The target is a BrnT family toxin from Pseudomonadota, possibly one domain of a larger protein, and the binder is a nanobody, numbered sequentially along its chain.

Target: MQFTCNSIKNEINIRDRCLPLLAAQVMFNSDMVVREDTRKAYPERRFIGYNTIDGRLMVVVFCIPADDHIHIISFRKANRREQTKFENQSF

Starting nanobody: QVQLVESGGGLVQVGGSLRLSCVVSGSISLQGLMGWYRQAPGKRREMVADINIFGGTLYAGSVKGRFTISRDNAKKTSYLQMNNVKPEDTGVYYCRLAARDEYWGQGTQVTVSS

Backbone model:
């Protein structure tokens, strides 16, 4: 499994959130909940993953450009609404 | 050409069980989200269950605890085990693969009789 990210977006995420995008790799296990991201008409199909890392619910947005390839688009902490939905499994 | 083919549909009594299968054929990898959707007559197609490549699952509230999704990546197959079926489970069941592109099966009819 190859993980990639855009280098400019990675620097912005480090600056604004103190989170390298590729650190999201730890989320990709059997505990991750995944939904398709249909909030916009994106140029590529995107997915939203939710998983608890070090006691904190995290959110990753990613796409699958090819076999065995995950491209990380964003990585952040979940907000309170997302935490509530995750706890209730009401996505 | 990629094709998703459902099988295992049919008539089942209330409280009974049924297992659906979806086989993916063609030159595509199964490195995506596999799922089962259903559509009752006169209603919109709704998500029933999803399973990602790492085995993480998500279920509609109406089927949680009764249905189980699984996948066998080597066979390019997903399964939906339907237990304790109810009349509201009646409908056409479609499998879905979403990765770079989206693919749908033609559907298999499940009819729950009392």
């Amino acid at each position: 499994m190859q993980f990639t990210c855009n280098s400019i977006k990675n620097e912005i995420n480090i600056r604004d959130r103190c989170l390298p995008l590729l650190a999201a790799q730890v989320m990709f296990n059997s505990d991750m909940v995944v939904r398709e991201d249909t909030r916009k008409a994106y140029p590529e199909r995107r997915f939203i993953g939710y998983n608890t890392i070090d006691g904190r619910l995290m959110v990753v947005v990613f796409c699958i450009p090819a076999d065995d390839h995950i491209h990380i688009i964003s990585f952040r902490k979940a907000n309170r609404r997302e935490q509530t939905k995750f706890e209730n499994q009401s996505f | 050409q990629v094709q998703l083919v459902e099988s295992g549909g049919g008539l089942v009594q209330v409280g009974g069980s049924l297992r659906l299968s979806c086989v993916v054929s063609g030159s595509i990898s199964l490195q995506g989200l596999m799922g089962w959707y259903r559509q009752a007559p006169g209603k919109r197609r709704e998500m029933v269950a999803d399973i990602n490549i790492f085995g993480g699952t998500l279920y509609a509230g109406s089927v949680k605890g009764r249905f189980t999704i699984s996948r066998d990546n080597a066979k390019k197959t997903s399964y939906l085990q339907m237990n304790n079926v109810k009349p509201e489970d009646t409908g056409v069941y479609y499998c879905r693969l979403a990765a770079r592109d989206e693919y749908w099966g033609q559907g298999t009819q499940v009819t729950v009789s009392s």

The site spans strands and their neighboring loops. On the target, F28, V33, V34, F47 and I64 offer hydrophobic surface, flanked by the charges of R35, E36, R45, D67 and D68. All structures and outcomes here are computed from a model of the interface, not measured. Each mutant is built on the incumbent, the best design so far, and compared with it.

The first mutation is G56V, in CDR2, where the glycine grazes target S30 and M32. Predicted binding is far weaker. The model finds no reliable pose, perhaps because a branched side chain crowds the target or disturbs the turn.

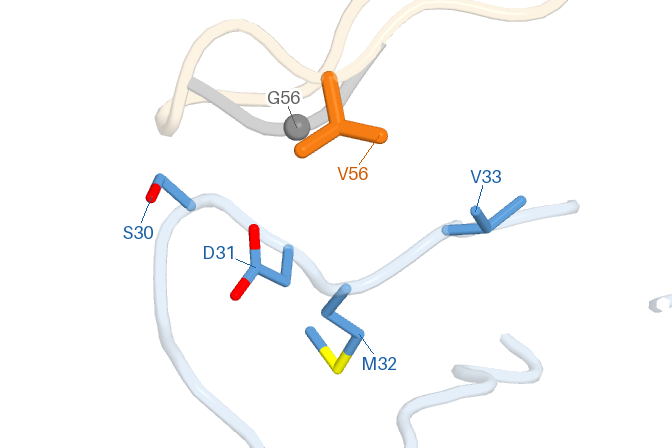
G56V near target S30, M32 and V33, with the old side chain gray, the new one orange and target residues blue. Each close-up shows one of several predicted models, with close polar atoms joined by dashes; a bond that most other predictions lack is treated as absent in the text.

F54I and A99Y come together. Binder F54, in CDR2, rests on target F28 and N29, while A99, in CDR3, brushes target R45, F47 and I64. The pair is predicted to be severely damaging. No dependable pose remains, and either the lost ring or the added bulk could be responsible.

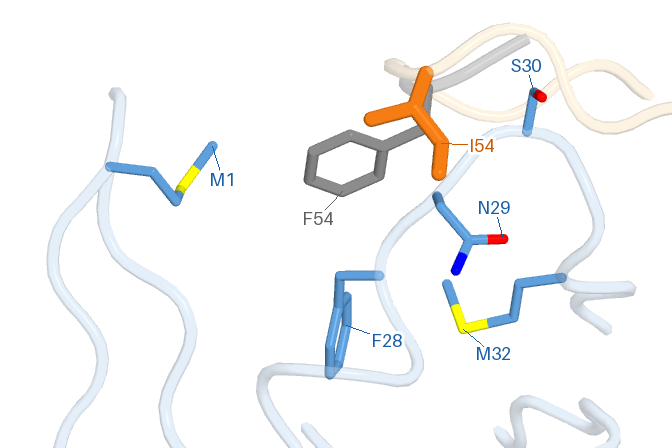
F54I, laid onto the earlier pose, near target F28, N29 and M32.

Next, Q31Y accompanies A99N. The CDR1 glutamine lies against target D67 and D68, hydrogen-bonding to the latter, and the alanine sits at the edge of target F47. Predicted binding is weaker. With the pose uncertain, the two effects cannot be separated.

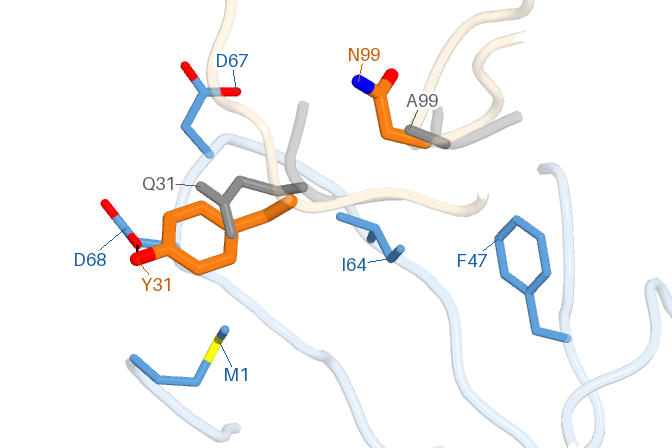
Q31Y and A99N with target F47, I64, D67 and D68.

R100N replaces a CDR3 arginine that only skims target R45, I64 and P65. The mutation is predicted to be damaging, and the docking becomes unreliable. Such light contacts do not explain the loss; the arginine may help shape the loop.

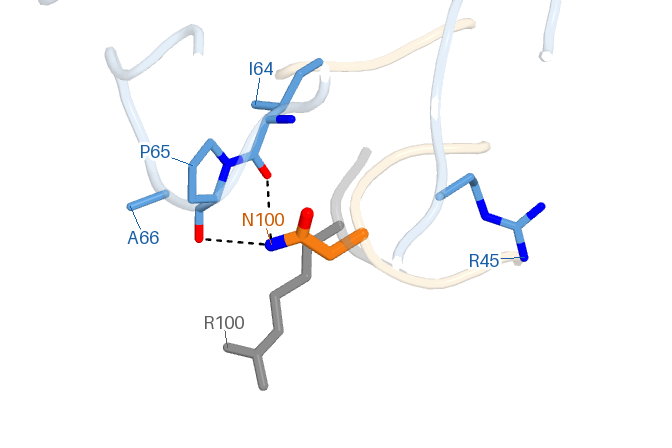
R100N near target R45, I64 and P65.

G55Y, at a CDR2 glycine just touching target S30, is paired with A99F, beside target R45, F47 and I64. Predicted binding falls sharply. There is no convincing pose, and either new ring might be too large for its place.

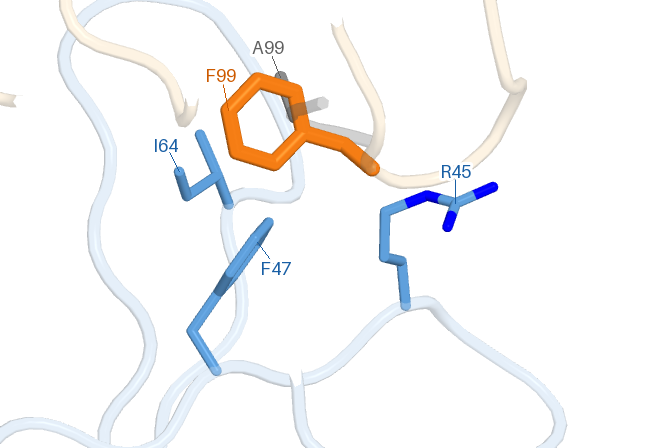
A99F, laid onto the earlier pose, with target R45, F47 and I64.

A98G removes the CDR3 methyl group that sits on target F47. This is predicted to be very damaging. The complex loses its defined pose, which suggests that the alanine fills a snug space, steadies the loop, or both.

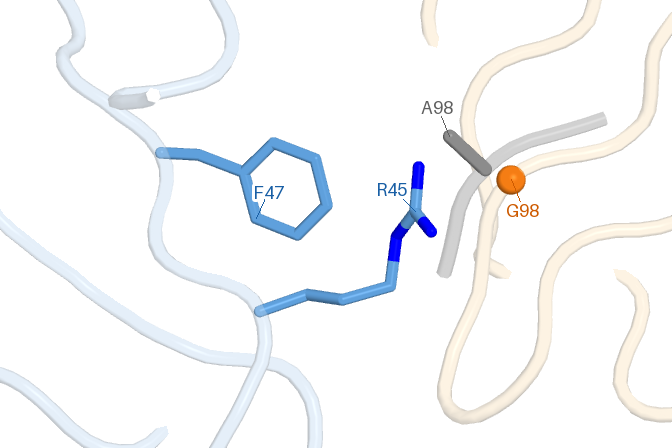
A98G beside target R45 and F47.

R96W and R100G replace two CDR3 arginines. R96 forms a salt bridge with target E36, though it lies near the like charge of target R45, and R100 skirts target I64 and P65. Predicted binding is much weaker, with no settled pose. Losing the salt bridge is a plausible cause, but R100 has already proved sensitive alone.

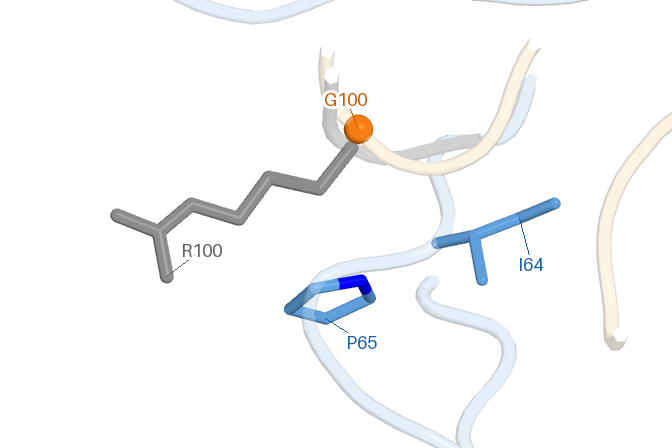
R100G, laid onto the earlier pose, near target I64 and P65.

L58W enlarges a CDR2 leucine lying across target V33 and R35. It is predicted to be tolerated. The tryptophan covers the same residues, and binder D50 gains a salt bridge to target R35. The position seems to have spare room, but without a net gain the leucine stays.

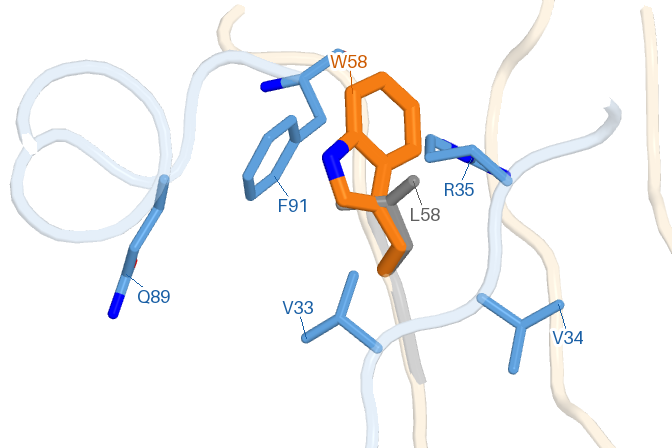
L58W with target V33, V34 and R35.

F54T and A98V alter the binder side chains resting on target F28 and N29 and on target F47, respectively. The combination is predicted to be damaging. No trustworthy pose emerges; threonine may cover too little surface, or valine may overfill the alanine's space.

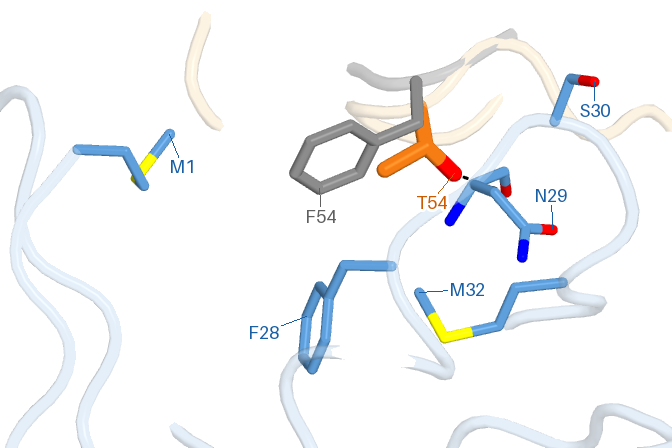
F54T near target F28, N29 and M32.

L30F changes a CDR1 leucine that has no persistent contact with the target. Predicted binding is stronger, and this mutant becomes the incumbent. The phenylalanine has no persistent contact either, so the interface offers no direct explanation; an effect on loop shape is possible.

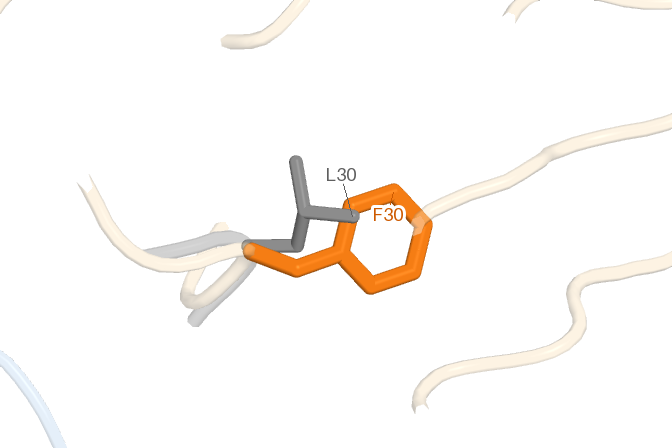
L30F, with no target residue close enough to be drawn.

A98D puts a carboxylate in place of the methyl against target F47. Predicted binding is far weaker, and the pose is no longer secure. Burying a charge against an aromatic ring is probably costly, and the glycine result also points to a close fit for alanine.

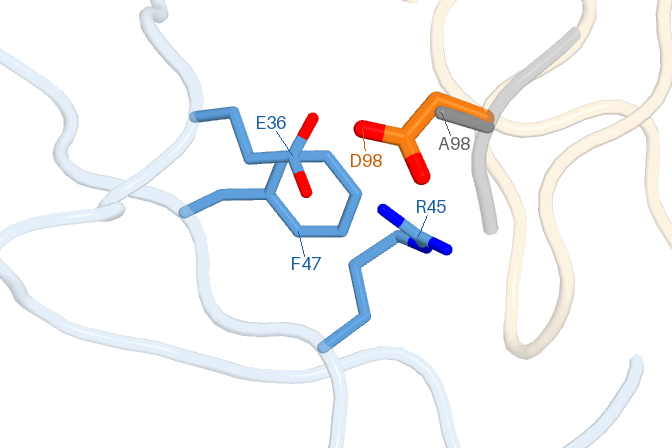
A98D, laid onto the earlier pose, with target E36, R45 and F47.

Q31Y now comes alone, replacing a glutamine that in this incumbent leans on target D67. Predicted binding is essentially unchanged, and the mutation is not kept. The tyrosine lies against target D67 and D68 and hydrogen-bonds to D68, much as the glutamine originally did. That casts suspicion on A99N in the earlier pair, although the background differs.

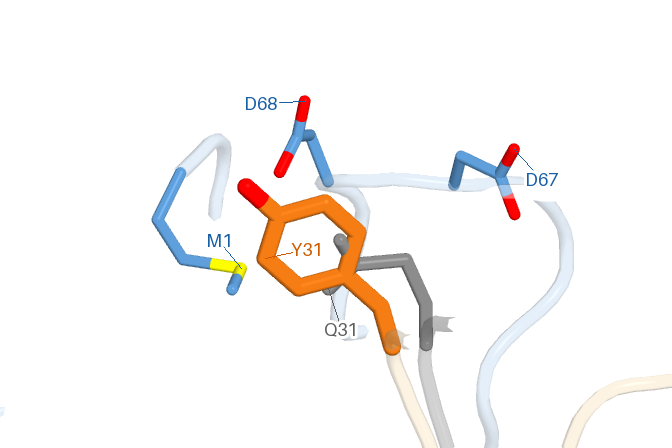
Q31Y beside target D67 and D68.

G32S is combined with R100V. The CDR1 glycine grazes target I64, and the arginine now shares a backbone-to-backbone hydrogen bond with that residue. Together they are predicted to be highly damaging, leaving no credible pose. Serine may be too polar for this spot, or valine may distort CDR3.

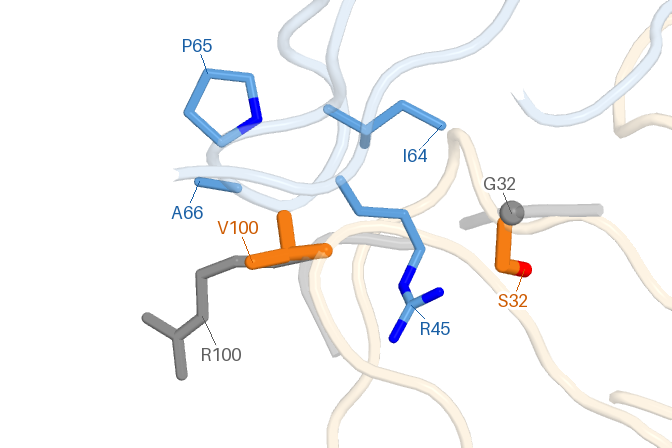
R100V and G32S, laid onto the earlier pose, near target R45, I64 and P65.

I28V and G32L both fall in CDR1, where the isoleucine brushes target D67 and the glycine target I64. The pair is predicted to be strongly advantageous and becomes the incumbent. Binder V28 makes no lasting contact, but L32 nestles against target F47, F62 and I64, and binder F30 now reaches target residues including M1, I64 and D67. Binder Q31 leaves target D67, F54 loses a contact with target I70, and R100 gives up its backbone hydrogen bond. Leucine filling a hydrophobic patch is the likeliest explanation, though neither mutation is tested alone.

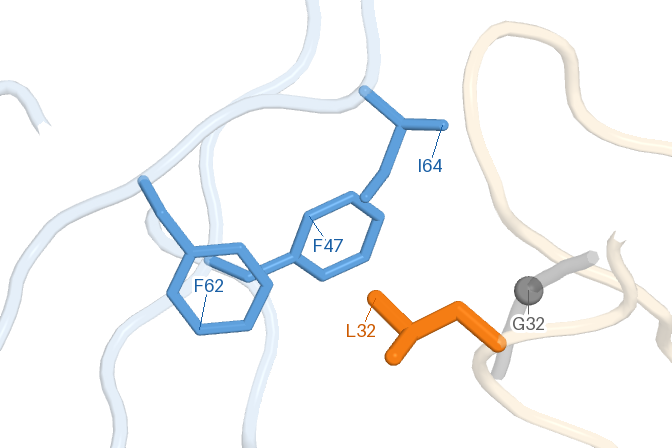
G32L with target F47, F62 and I64.

E102D shortens a CDR3 glutamate that lies against target R45 and forms a salt bridge with it, near the like charge of target E36. Predicted binding drops steeply. The aspartate still touches R45, and the backbones of binder A99 and D101 gain hydrogen bonds to it, but the salt bridge is gone. Binder A98 also leaves target F47, and F30 leaves target I70. The right charge is apparently not enough without the reach.

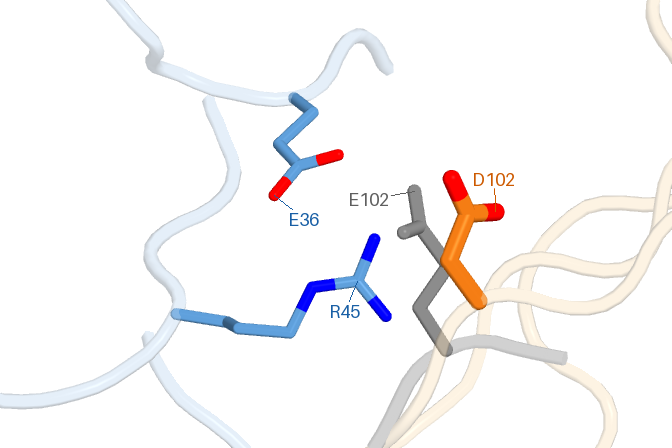
E102D with target E36 and R45.

G55I adds a branched side chain where the CDR2 glycine skims target S30. The mutation is predicted to be severely damaging, and the model cannot place the nanobody reliably. As with its neighbor G56, glycine may be needed for lack of space or to make the turn.

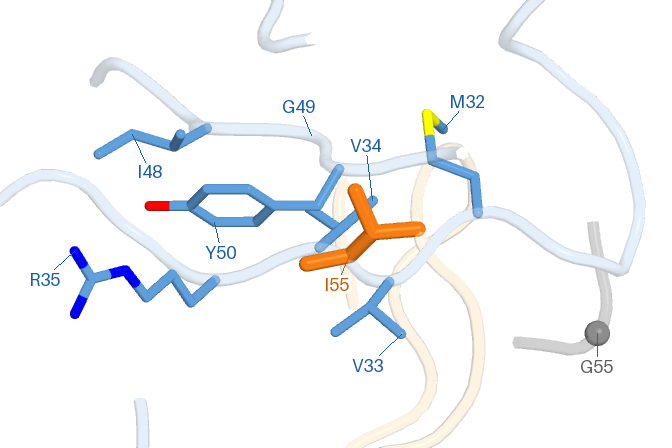
G55I, laid onto the earlier pose, near target M32, V33 and V34.

The best design overall carries I28V, L30F and G32L. Its predicted binding is far stronger than that of the starting nanobody, and its interface is modelled with confidence.

Final nanobody: QVQLVESGGGLVQVGGSLRLSCVVSGSVSFQLLMGWYRQAPGKRREMVADINIFGGTLYAGSVKGRFTISRDNAKKTSYLQMNNVKPEDTGVYYCRLAARDEYWGQGTQVTVSS

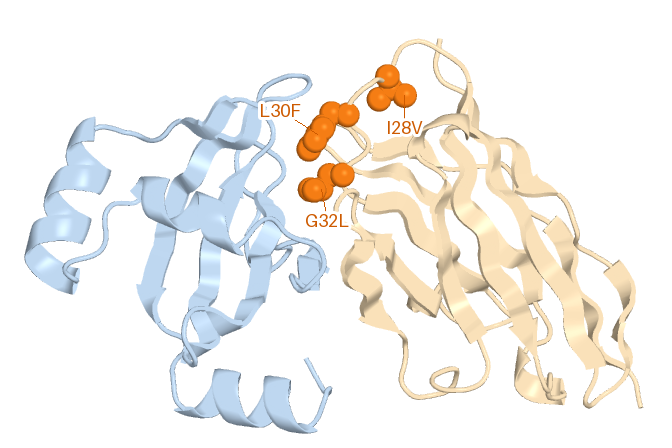
The final complex, with the target pale blue, the binder pale orange and the side chains that differ from the start as orange spheres.

For this target, the predictions favor hydrophobic coverage from CDR1: leucine at binder position 32 against target F47, F62 and I64, and phenylalanine at 30 against target M1, I64 and I70. Binder L33 covers target V34 and F47, and the small A98 also fits against F47. In CDR2, F54 rests on target F28, N29 and M32, while position 58 accepts leucine or tryptophan.

Around this core, the predictions favor a full-length glutamate at binder 102 for target R45. They also support keeping R96 opposite target E36, although it is only changed in a pair, and R100 beside target I64. Hydrogen bonds from binder S29 to target D67, N52 to the target M32 backbone and framework K64 to target Q89 are modelled but untested.

The changes to avoid, on these predictions, are bulky side chains at binder 55 and 56, removing or charging the side chain at 98, and shortening the acid at 102. Replacing F54 or enlarging A99 also looks risky, though that evidence comes only from double mutants.